Residue replacements in a nanobody modelled against the recombinase XerD

The surface covered by the binder is a helical face of the integrase/recombinase XerD from Eubacteriales, a greasy strip of leucine, isoleucine and proline edged by lysines, a glutamate and polar side chains. XerD belongs to the tyrosine recombinases, which cut and rejoin DNA. The binder is a nanobody whose third loop (CDR3) supplied most of the contacts. Structures and outcomes alike were computed, not measured: each effect was inferred by comparing how a structure prediction model rated the interfaces.

Target sequence: MQELKLLTENYLSYCLYRKNLNPKTIKAYSIDLNQFINFMEYSRYEINKGGVSNYLTHIHKIFKPKTIKRKIACLKAFFNYLE

Starting nanobody: QVQLQESGGGLVMTGGSLRLSCAVSGRTFSLSAVAWFRQAPGKEREFVSGMRLSDGSTYSADSVKDRFTISRDKTKNTVYLQMNSLKPEDTAVYYCAAPLILVSGTIGNPKFWNYWGQGTQVTVSS

Predicted starting complex, target first:
Amino acid sequence: MQELKLLTENYLSYCLYRKNLNPKTIKAYSIDLNQFINFMEYSRYEINKGGVSNYLTHIHKIFKPKTIKRKIACLKAFFNYLE
Amino acid sequence: QVQLQESGGGLVMTGGSLRLSCAVSGRTFSLSAVAWFRQAPGKEREFVSGMRLSDGSTYSADSVKDRFTISRDKTKNTVYLQMNSLKPEDTAVYYCAAPLILVSGTIGNPKFWNYWGQGTQVTVSS
């Protein structure tokens, strides 16, 4: 989980400085990625299709559709960055 | 769901020393950094010193780097600010802060720090 935290730090720096995303967007991404990291750490799921699917199920139980769409978009962008 | 509690403030004479403590509780396993900020009356909140918790690296404002040392006790989830050679200019409310996620290159910007303590007053008299 230490590695995932470092990857998100670098991703957000990339978003701020290389993609020129505004600070409000960086804050929103920080919220979304922090929630993902905490879920994966607490549940001890591996970072794979199964673990991510469990997270997606979790957020569908808790959040409204518009919020879910934003969180999924954030997560997709993060994983695209890691490829 | 990180809680921060500062302690150790007080009145001290010029040239004196104080050690501030920041007790960190809650979901501390997700915590990436802790920093000290300060705010003097009529001034904006300014960065003092910070630490990345993953590797222990530290950063301090130029005005305090030779006098203030940030450290931590890993076993107590506590971060310290050792303040030596205090000056009247150091008089301020000192805040402990933590980010949701540390964004590289933004350590000195209060906008990127999400959790804040209540503050502890440090008064340096002549």

Residues are numbered sequentially along each chain. On the target, the site comprised K5, T8, E9, L12, S13, L16, Y17, P23, I26, K27, S30, I31, N34 and N38. In the starting model, binder I101 sat centrally among T8, E9, L12, S30, L33 and N34, binder V103 lay on L12 and S13, and binder F112 filled the space between L16, P23 and I26. Binder R52, in CDR2, formed a salt bridge with E9. Each round below altered the running best, which at the outset was the starting nanobody.

1. Round 1 combined I101->D with V103->I, both in CDR3. I101 had the broad contact described above, and V103 rested on target L12 and S13. When this pair was introduced into the running best, predicted binding to the target was greatly weakened, and the running best was kept. The model settled on no reliable placement for either new side chain. Loss of the greasy contact at 101 may have contributed, but the pair was not separated.

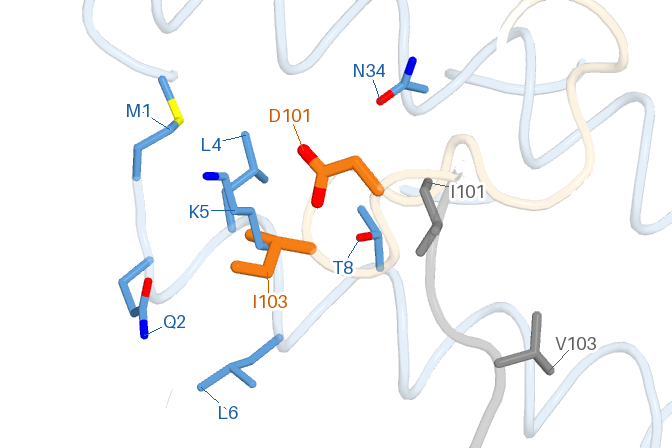
Close-up of I101->D and V103->I, old side chains gray, new ones orange and target residues, including K5, T8 and N34, blue, with the variant laid onto the earlier design's pose. Dashes in these pictures mark polar contacts in a single prediction; the text follows the consensus of the predictions, so the two can differ.

2. Round 2 carried L102->H, V103->M and S104->K. L102 had lain against target E9, V103 against L12 and S13, and the backbone of S104 had hydrogen-bonded to S13. For this triple replacement, the model expected binding to fall sharply, and the running best stood. The new contacts could not be read with confidence. A long, charged lysine in place of a small serine may have strained the packed loop, though any of the three could be responsible.

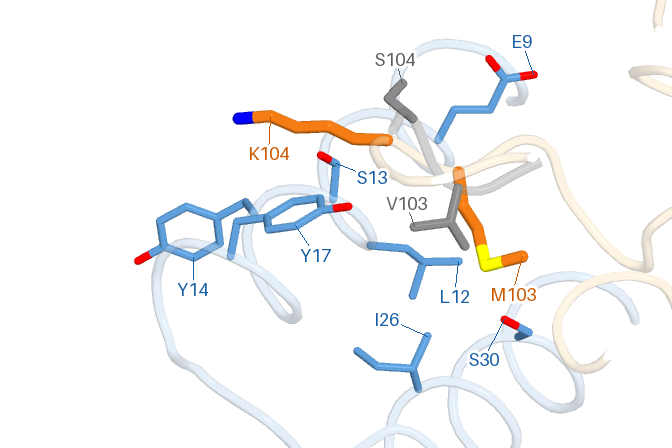
Close-up of V103->M and S104->K near target E9, L12, S13 and Y17, with the variant laid onto the earlier design's pose.

3. Round 3 joined F29->Y in CDR1 to S104->L and G105->E in CDR3. F29 had lain against target E41 while its backbone hydrogen-bonded to K5; the backbones of S104 and G105 had bonded to S13 and Y17. It was this trio that was evaluated, and the resulting nanobody was predicted to be a looser binder of the target than the running best, which was retained. The altered contacts were not resolved. Bulkier side chains at 104 and 105 may have disturbed the backbone bonds there, an inference the combination cannot test.

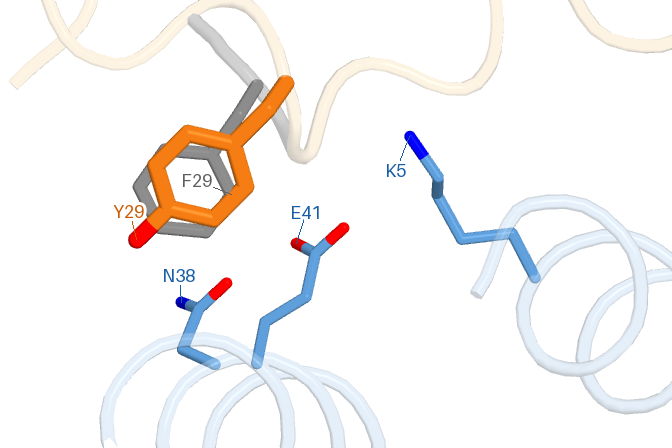
Close-up of F29->Y near target K5, N38 and E41.

4. Round 4 paired R52->H with T106->V. R52 had made the salt bridge with target E9, whereas T106 only grazed L16 and Y17. When the two were introduced into the running best, predicted binding was weakened, and neither was carried forward. The model gave no dependable view of the new contacts. Histidine, often uncharged, is a less certain partner for a glutamate than arginine, which may have mattered here.

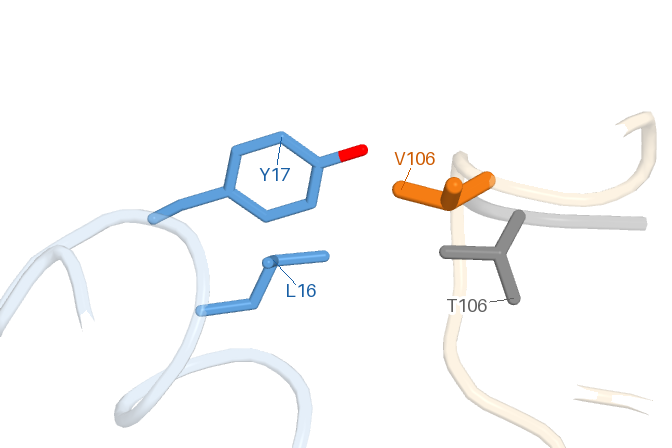
Close-up of T106->V near target L16 and Y17.

5. Round 5 paired S32->N in CDR1 with N114->S in CDR3. Both old residues were peripheral, S32 brushing target E9 and N114 brushing K27. For this pair, the model expected binding to fall, and the running best was unchanged. The new side chains had no firm placement, and such light original contacts do not explain the loss.

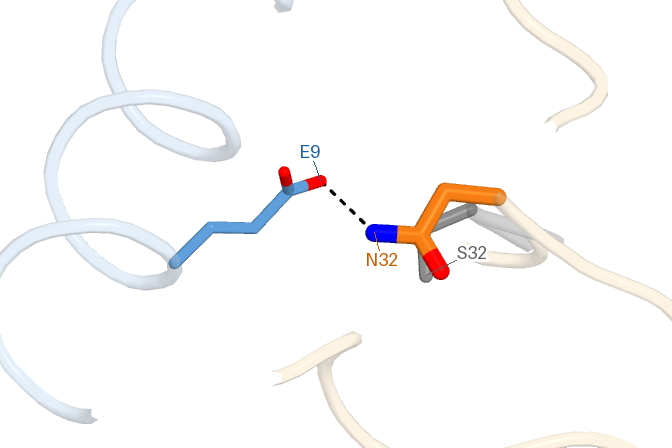
Close-up of S32->N near target E9.

6. Round 6 made a single replacement, I101->F, at the centre of the interface. I101 still had its contacts with target T8, E9, L12, S30, L33 and N34. It was I101->F alone that was evaluated, and the resulting nanobody was predicted to be a tighter binder of the target than the running best, whose place it took. F101 kept most of that contact, giving up L33 but reaching K5 and I37. Backbone hydrogen bonds appeared from binder S30 to K5 and from binder S104 to Y17, while the R52 salt bridge with E9, the F29 backbone bond to K5 and the L102 contact with E9 disappeared. The larger aromatic ring probably covered the mixed surface more fully.

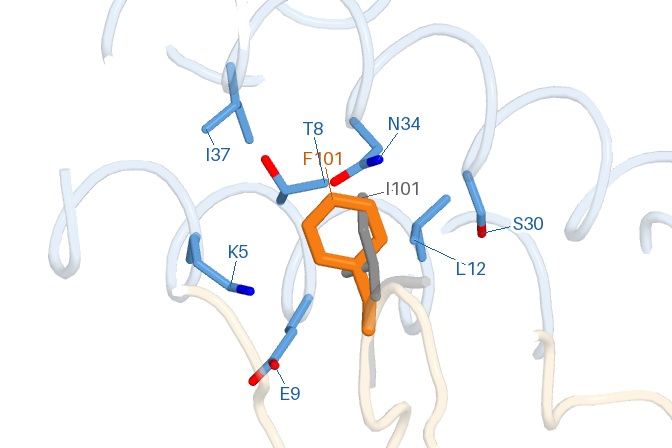
Close-up of I101->F among target K5, T8, E9, L12, S30, N34 and I37.

7. Round 7 combined F101->D, V103->I and K111->E. F101 had the wide contact just described, V103 lay on target L12 and S13, and K111 grazed K27. When these were introduced into the running best, predicted binding was greatly weakened, and all three were set aside. No trustworthy new contacts emerged. Exchanging a large aromatic side chain for a small charged one may have uncovered the centre, but the other changes were present too.

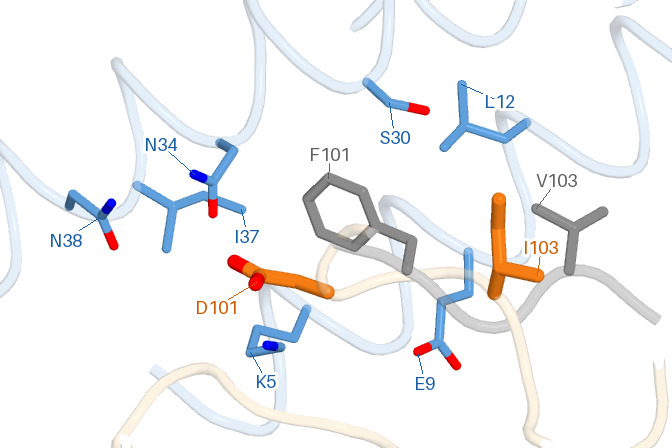
Close-up of F101->D and V103->I near target K5, E9, L12 and N34, with the variant laid onto the earlier design's pose.

8. Round 8 tested F29->V alone. F29 by now touched only target E41. For this replacement, the model expected binding to hold at about the same level, and the running best was not replaced. V29 merely grazed E41, while binder R27 gained a hydrogen bond to Y42 and lay against it. Those gains may have offset the smaller side chain at 29.

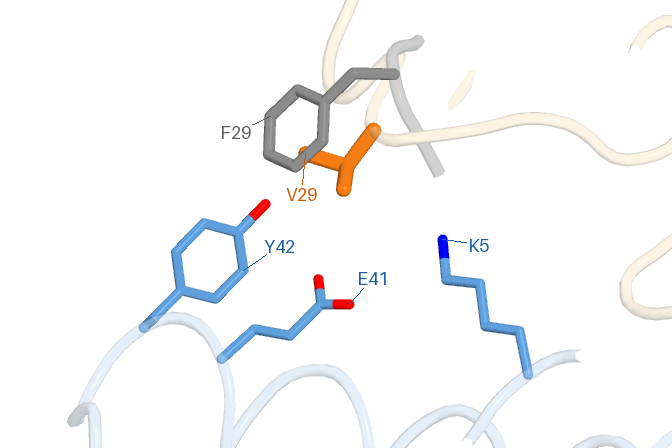
Close-up of F29->V near target K5, E41 and Y42.

9. Round 9 introduced V103->I and K111->E, leaving F101 in place. V103 lay on target L12 and S13, and K111 grazed K27. It was this pair that was evaluated, and the resulting nanobody was predicted to be a tighter binder of the target than the running best; both changes were carried forward. I103 kept the same two neighbours, E111 came to rest on P23, and F29 lost its contact with E41. Removing a positive charge from beside K27 is a plausible benefit, although the two replacements were not separated. Set against round 7, the result isolates F101->D as the damaging member of that trio in that setting.

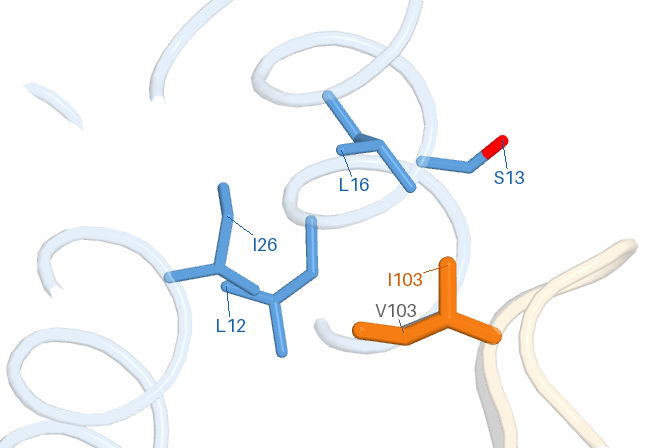
Close-up of V103->I near target L12, S13, L16 and I26.

10. Round 10 carried S30->D in CDR1 with I103->P and N114->R in CDR3. The backbone of binder S30 had hydrogen-bonded to target K5, I103 lay on L12 and S13, and N114 grazed K27. When the three were introduced into the running best, predicted binding was greatly weakened, and none was kept. Their contacts could not be assigned. Proline restricts the backbone and is a poor stand-in for isoleucine's greasy side chain, one possible cause among three.

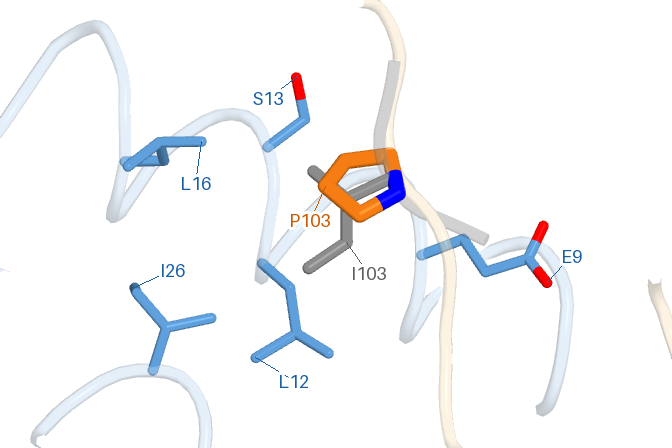
Close-up of I103->P near target E9, L12, S13, L16 and I26, with the variant laid onto the earlier design's pose.

11. Round 11 combined F101->L, G105->Q and T106->V. F101 held the central contact from target K5 to I37, while G105 and T106 only brushed Y17, T106 also reaching L16. For this set, the model expected binding to fall sharply, so the running best remained. The new arrangement was unresolved. Leucine is greasy but lacks the aromatic ring, which may have cost coverage; the companions leave that unproved.

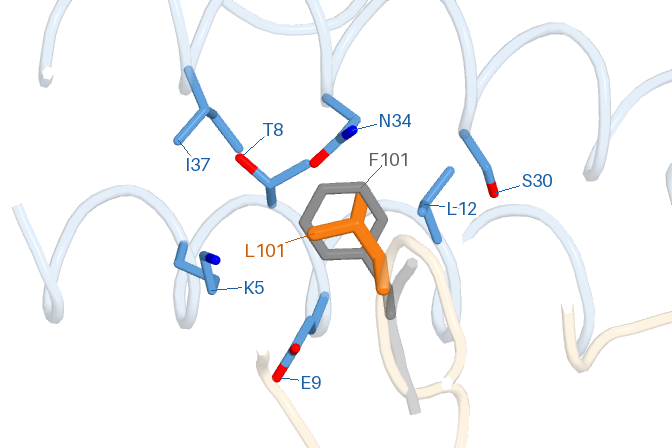
Close-up of F101->L among target K5, T8, E9, L12, S30, N34 and I37.

12. Round 12 paired R27->N in CDR1 with F101->D. R27 grazed target Y42, and F101 held its central position. It was this pair that was evaluated, and the resulting nanobody was predicted to be a far looser binder of the target than the running best, which was retained. Neither new residue was placed reliably. The loss of aromatic contact at 101 again offers a reason, though not a proven one.

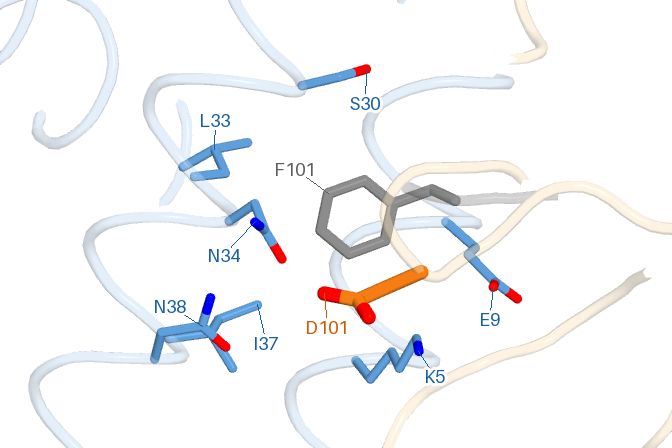
Close-up of F101->D near target K5, E9, S30, N34 and N38, with the variant laid onto the earlier design's pose.

13. Round 13 carried F101->G, L102->D and S104->E. F101 held the centre, and the backbones of L102 and S104 hydrogen-bonded to target E9 and Y17. When these were introduced into the running best, predicted binding was greatly weakened, and the running best was kept. No clear contacts replaced the old ones. Glycine has no side chain with which to fill the centre, a likely but unisolated contributor.

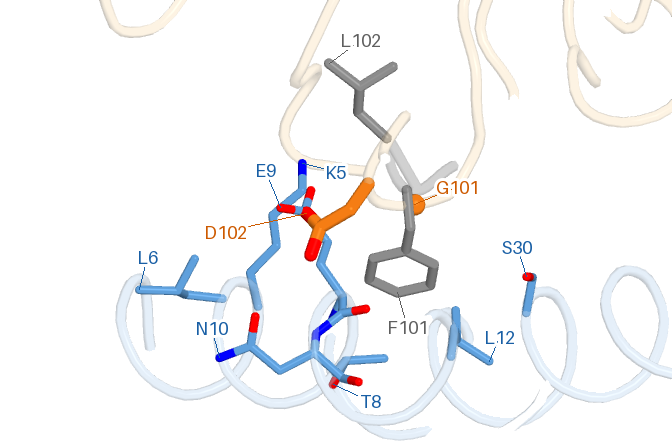
Close-up of F101->G and L102->D near target K5, T8, E9, L12 and S30, with the variant laid onto the earlier design's pose.

14. Round 14 repeated R27->N and F101->D and added P99->I. R27 grazed target Y42, F101 held the centre, and P99 had no steady target contact. For this trio, the model expected binding to rise, and all three replacements were carried forward. D101 formed a salt bridge with K5, hydrogen-bonded to S30 and N34, and lay against E9 and L12, despite the like charge of E9. The binder S30 gained a hydrogen bond to N38, and the backbones of L100 and E111 gained bonds to K5 and K27. Compared with round 12, P99->I made the difference; since I99 also lacked steady target contact, it may have acted by freeing the loop from proline's constraint.

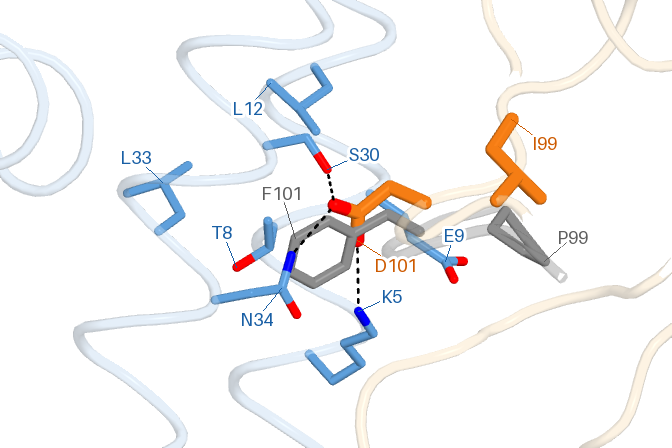
Close-up of F101->D and P99->I near target K5, E9, L12, S30 and N34.

15. Round 15 paired F29->Q with F112->E. F29 barely reached target N38, while F112 was buried against L16, P23 and I26. It was this pair that was evaluated, and the resulting nanobody was predicted to be a far looser binder of the target than the running best, which stood. The binder adopted a different pose: E112 formed salt bridges with R70 and K71, bonded to Q35 and touched I31, close to the like charge of D32. A charged side chain suits a greasy pocket poorly, which may explain the move.

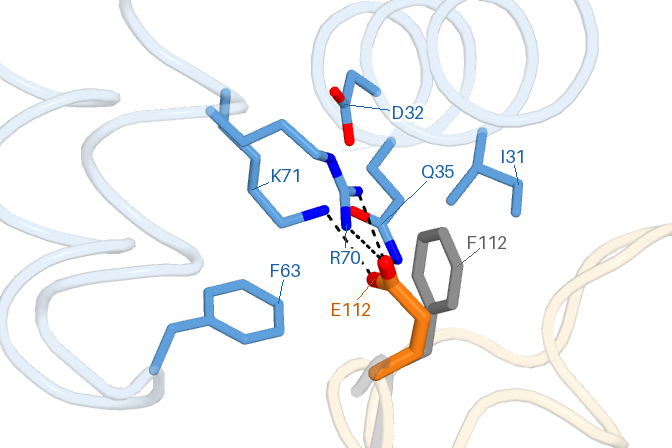
Close-up of F112->E near target I31, D32, Q35, R70 and K71, with the old binder laid onto the new pose.

16. Round 16 combined S32->G, L102->I and E111->D. S32 hydrogen-bonded to target E9, L102 grazed E9, and E111 touched P23 while its backbone bonded to K27. When the three were introduced into the running best, predicted binding was greatly weakened, and none was adopted. G32 and I102 had no steady contact, and D111 only brushed K27. Aspartate's shorter side chain may have cost the contact with P23, but the losses came together.

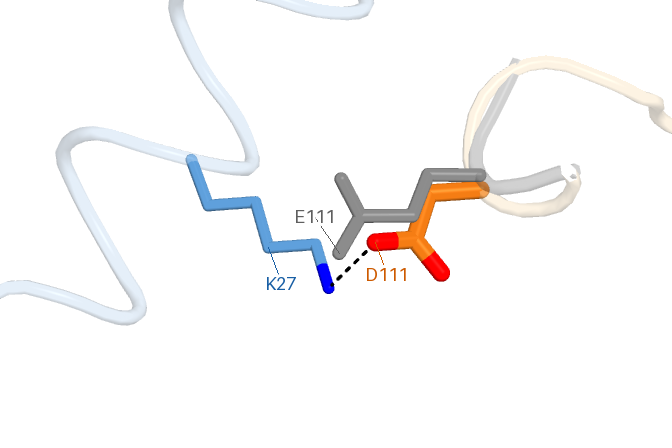
Close-up of E111->D near target K27, with the old binder laid onto the new pose.

17. Round 17 tested I103->T alone. I103 lay on target L12 and S13. For this replacement, the model expected binding to fall sharply, and the running best was unchanged. T103 had no reliable placement. Its smaller, more polar side chain is probably a poorer match for L12.

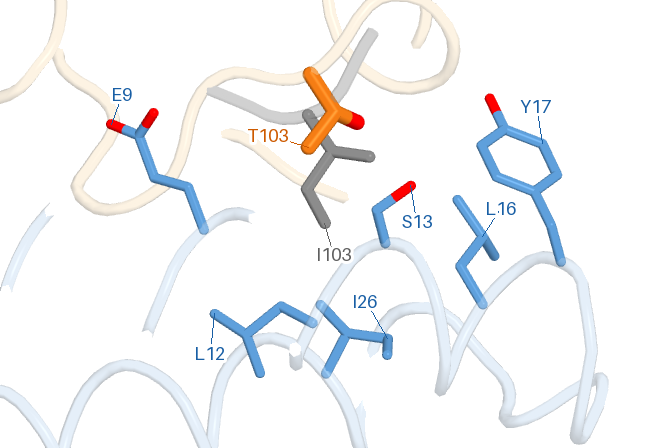
Close-up of I103->T near target E9, L12, S13, L16 and I26, with the variant laid onto the earlier design's pose.

18. Round 18 carried L100->R, L102->N and F112->I. L100 lay on target I31 and N34 with its backbone bonded to K5, L102 grazed E9, and F112 filled the pocket of L16, P23 and I26. It was this trio that was evaluated, and the resulting nanobody was predicted to be a far looser binder of the target than the running best, which was kept. The new contacts were not resolved. Arginine would bring positive charge near K5, one plausible penalty among several.

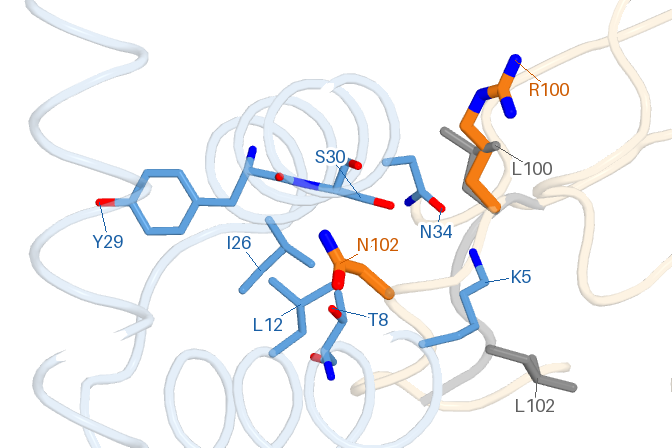
Close-up of L100->R and L102->N near target K5, L12, S30 and N34, with the variant laid onto the earlier design's pose.

19. Round 19 paired D101->P with I103->V. D101 held the salt bridge with target K5 and the bonds to S30 and N34, while I103 lay on L12 and S13. When the two were introduced into the running best, predicted binding was greatly weakened, and neither was kept. No confident contacts were recovered. Proline cannot supply the charge that paired with K5, a likely factor, though I103->V was not tested apart.

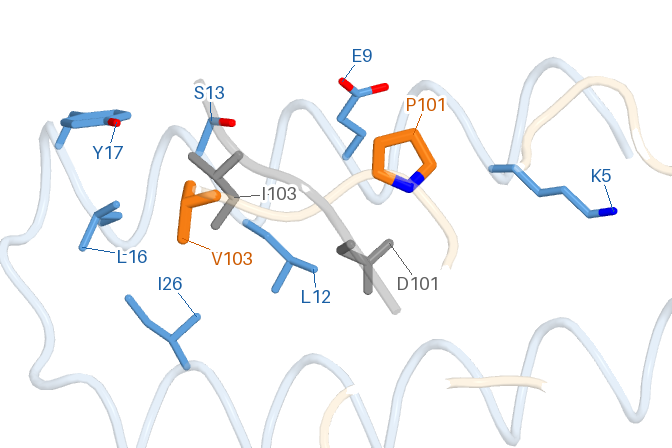
Close-up of D101->P and I103->V near target K5, E9, L12, S13 and Y17.

The overall best was therefore the round 14 nanobody, predicted to bind far more tightly than the starting one, with moderate confidence in its interface. It differs from the start by R27->N, P99->I, I101->D, V103->I and K111->E.

Best nanobody: QVQLQESGGGLVMTGGSLRLSCAVSGNTFSLSAVAWFRQAPGKEREFVSGMRLSDGSTYSADSVKDRFTISRDKTKNTVYLQMNSLKPEDTAVYYCAAILDLISGTIGNPEFWNYWGQGTQVTVSS

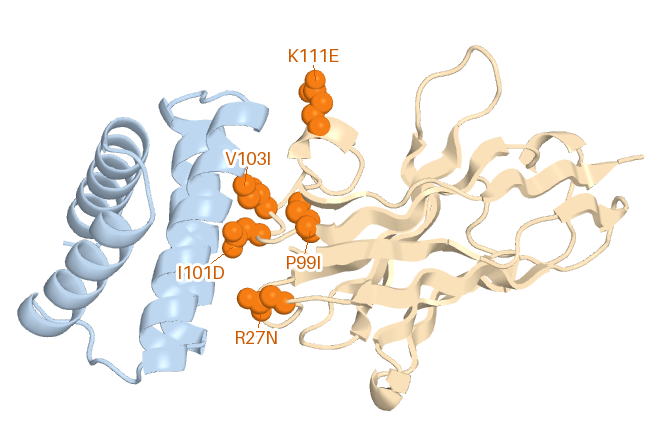
The whole complex, target pale blue and binder pale orange, with the side chains that differ from the start shown as orange spheres.

What this target wants from a binder, as far as the predictions favor anything, is a CDR3 that combines greasy anchors with well-placed polar groups. Position 101 carries the centre. Phenylalanine was favored over isoleucine there, and aspartate, facing K5, S30 and N34, was favored only once P99->I was also present; leucine, glycine and proline all fared badly, though always in company. Position 103 needs a greasy, branched side chain against L12 and S13: valine and isoleucine both served, threonine alone was costly, and methionine and proline appeared only in losing sets. Position 112 favors phenylalanine in the pocket of L16, P23 and I26, since sets containing glutamate or isoleucine there lost heavily. Leucine at 100 covers I31 and N34. Glutamate at 111 suits the edge near P23 and K27, although its gain came alongside V103->I and the shorter aspartate was tried only with other changes. Serine at 32 can reach E9, while position 29 tolerated valine in the one setting where that was tested alone. The predictions advise against charge in the greasy pocket, added positive charge near K5 or K27, and bulk at 104 and 105, the last two resting on combined replacements only. They also suggest judging a central replacement together with its loop, because a residue that touches nothing can decide whether its neighbour fits.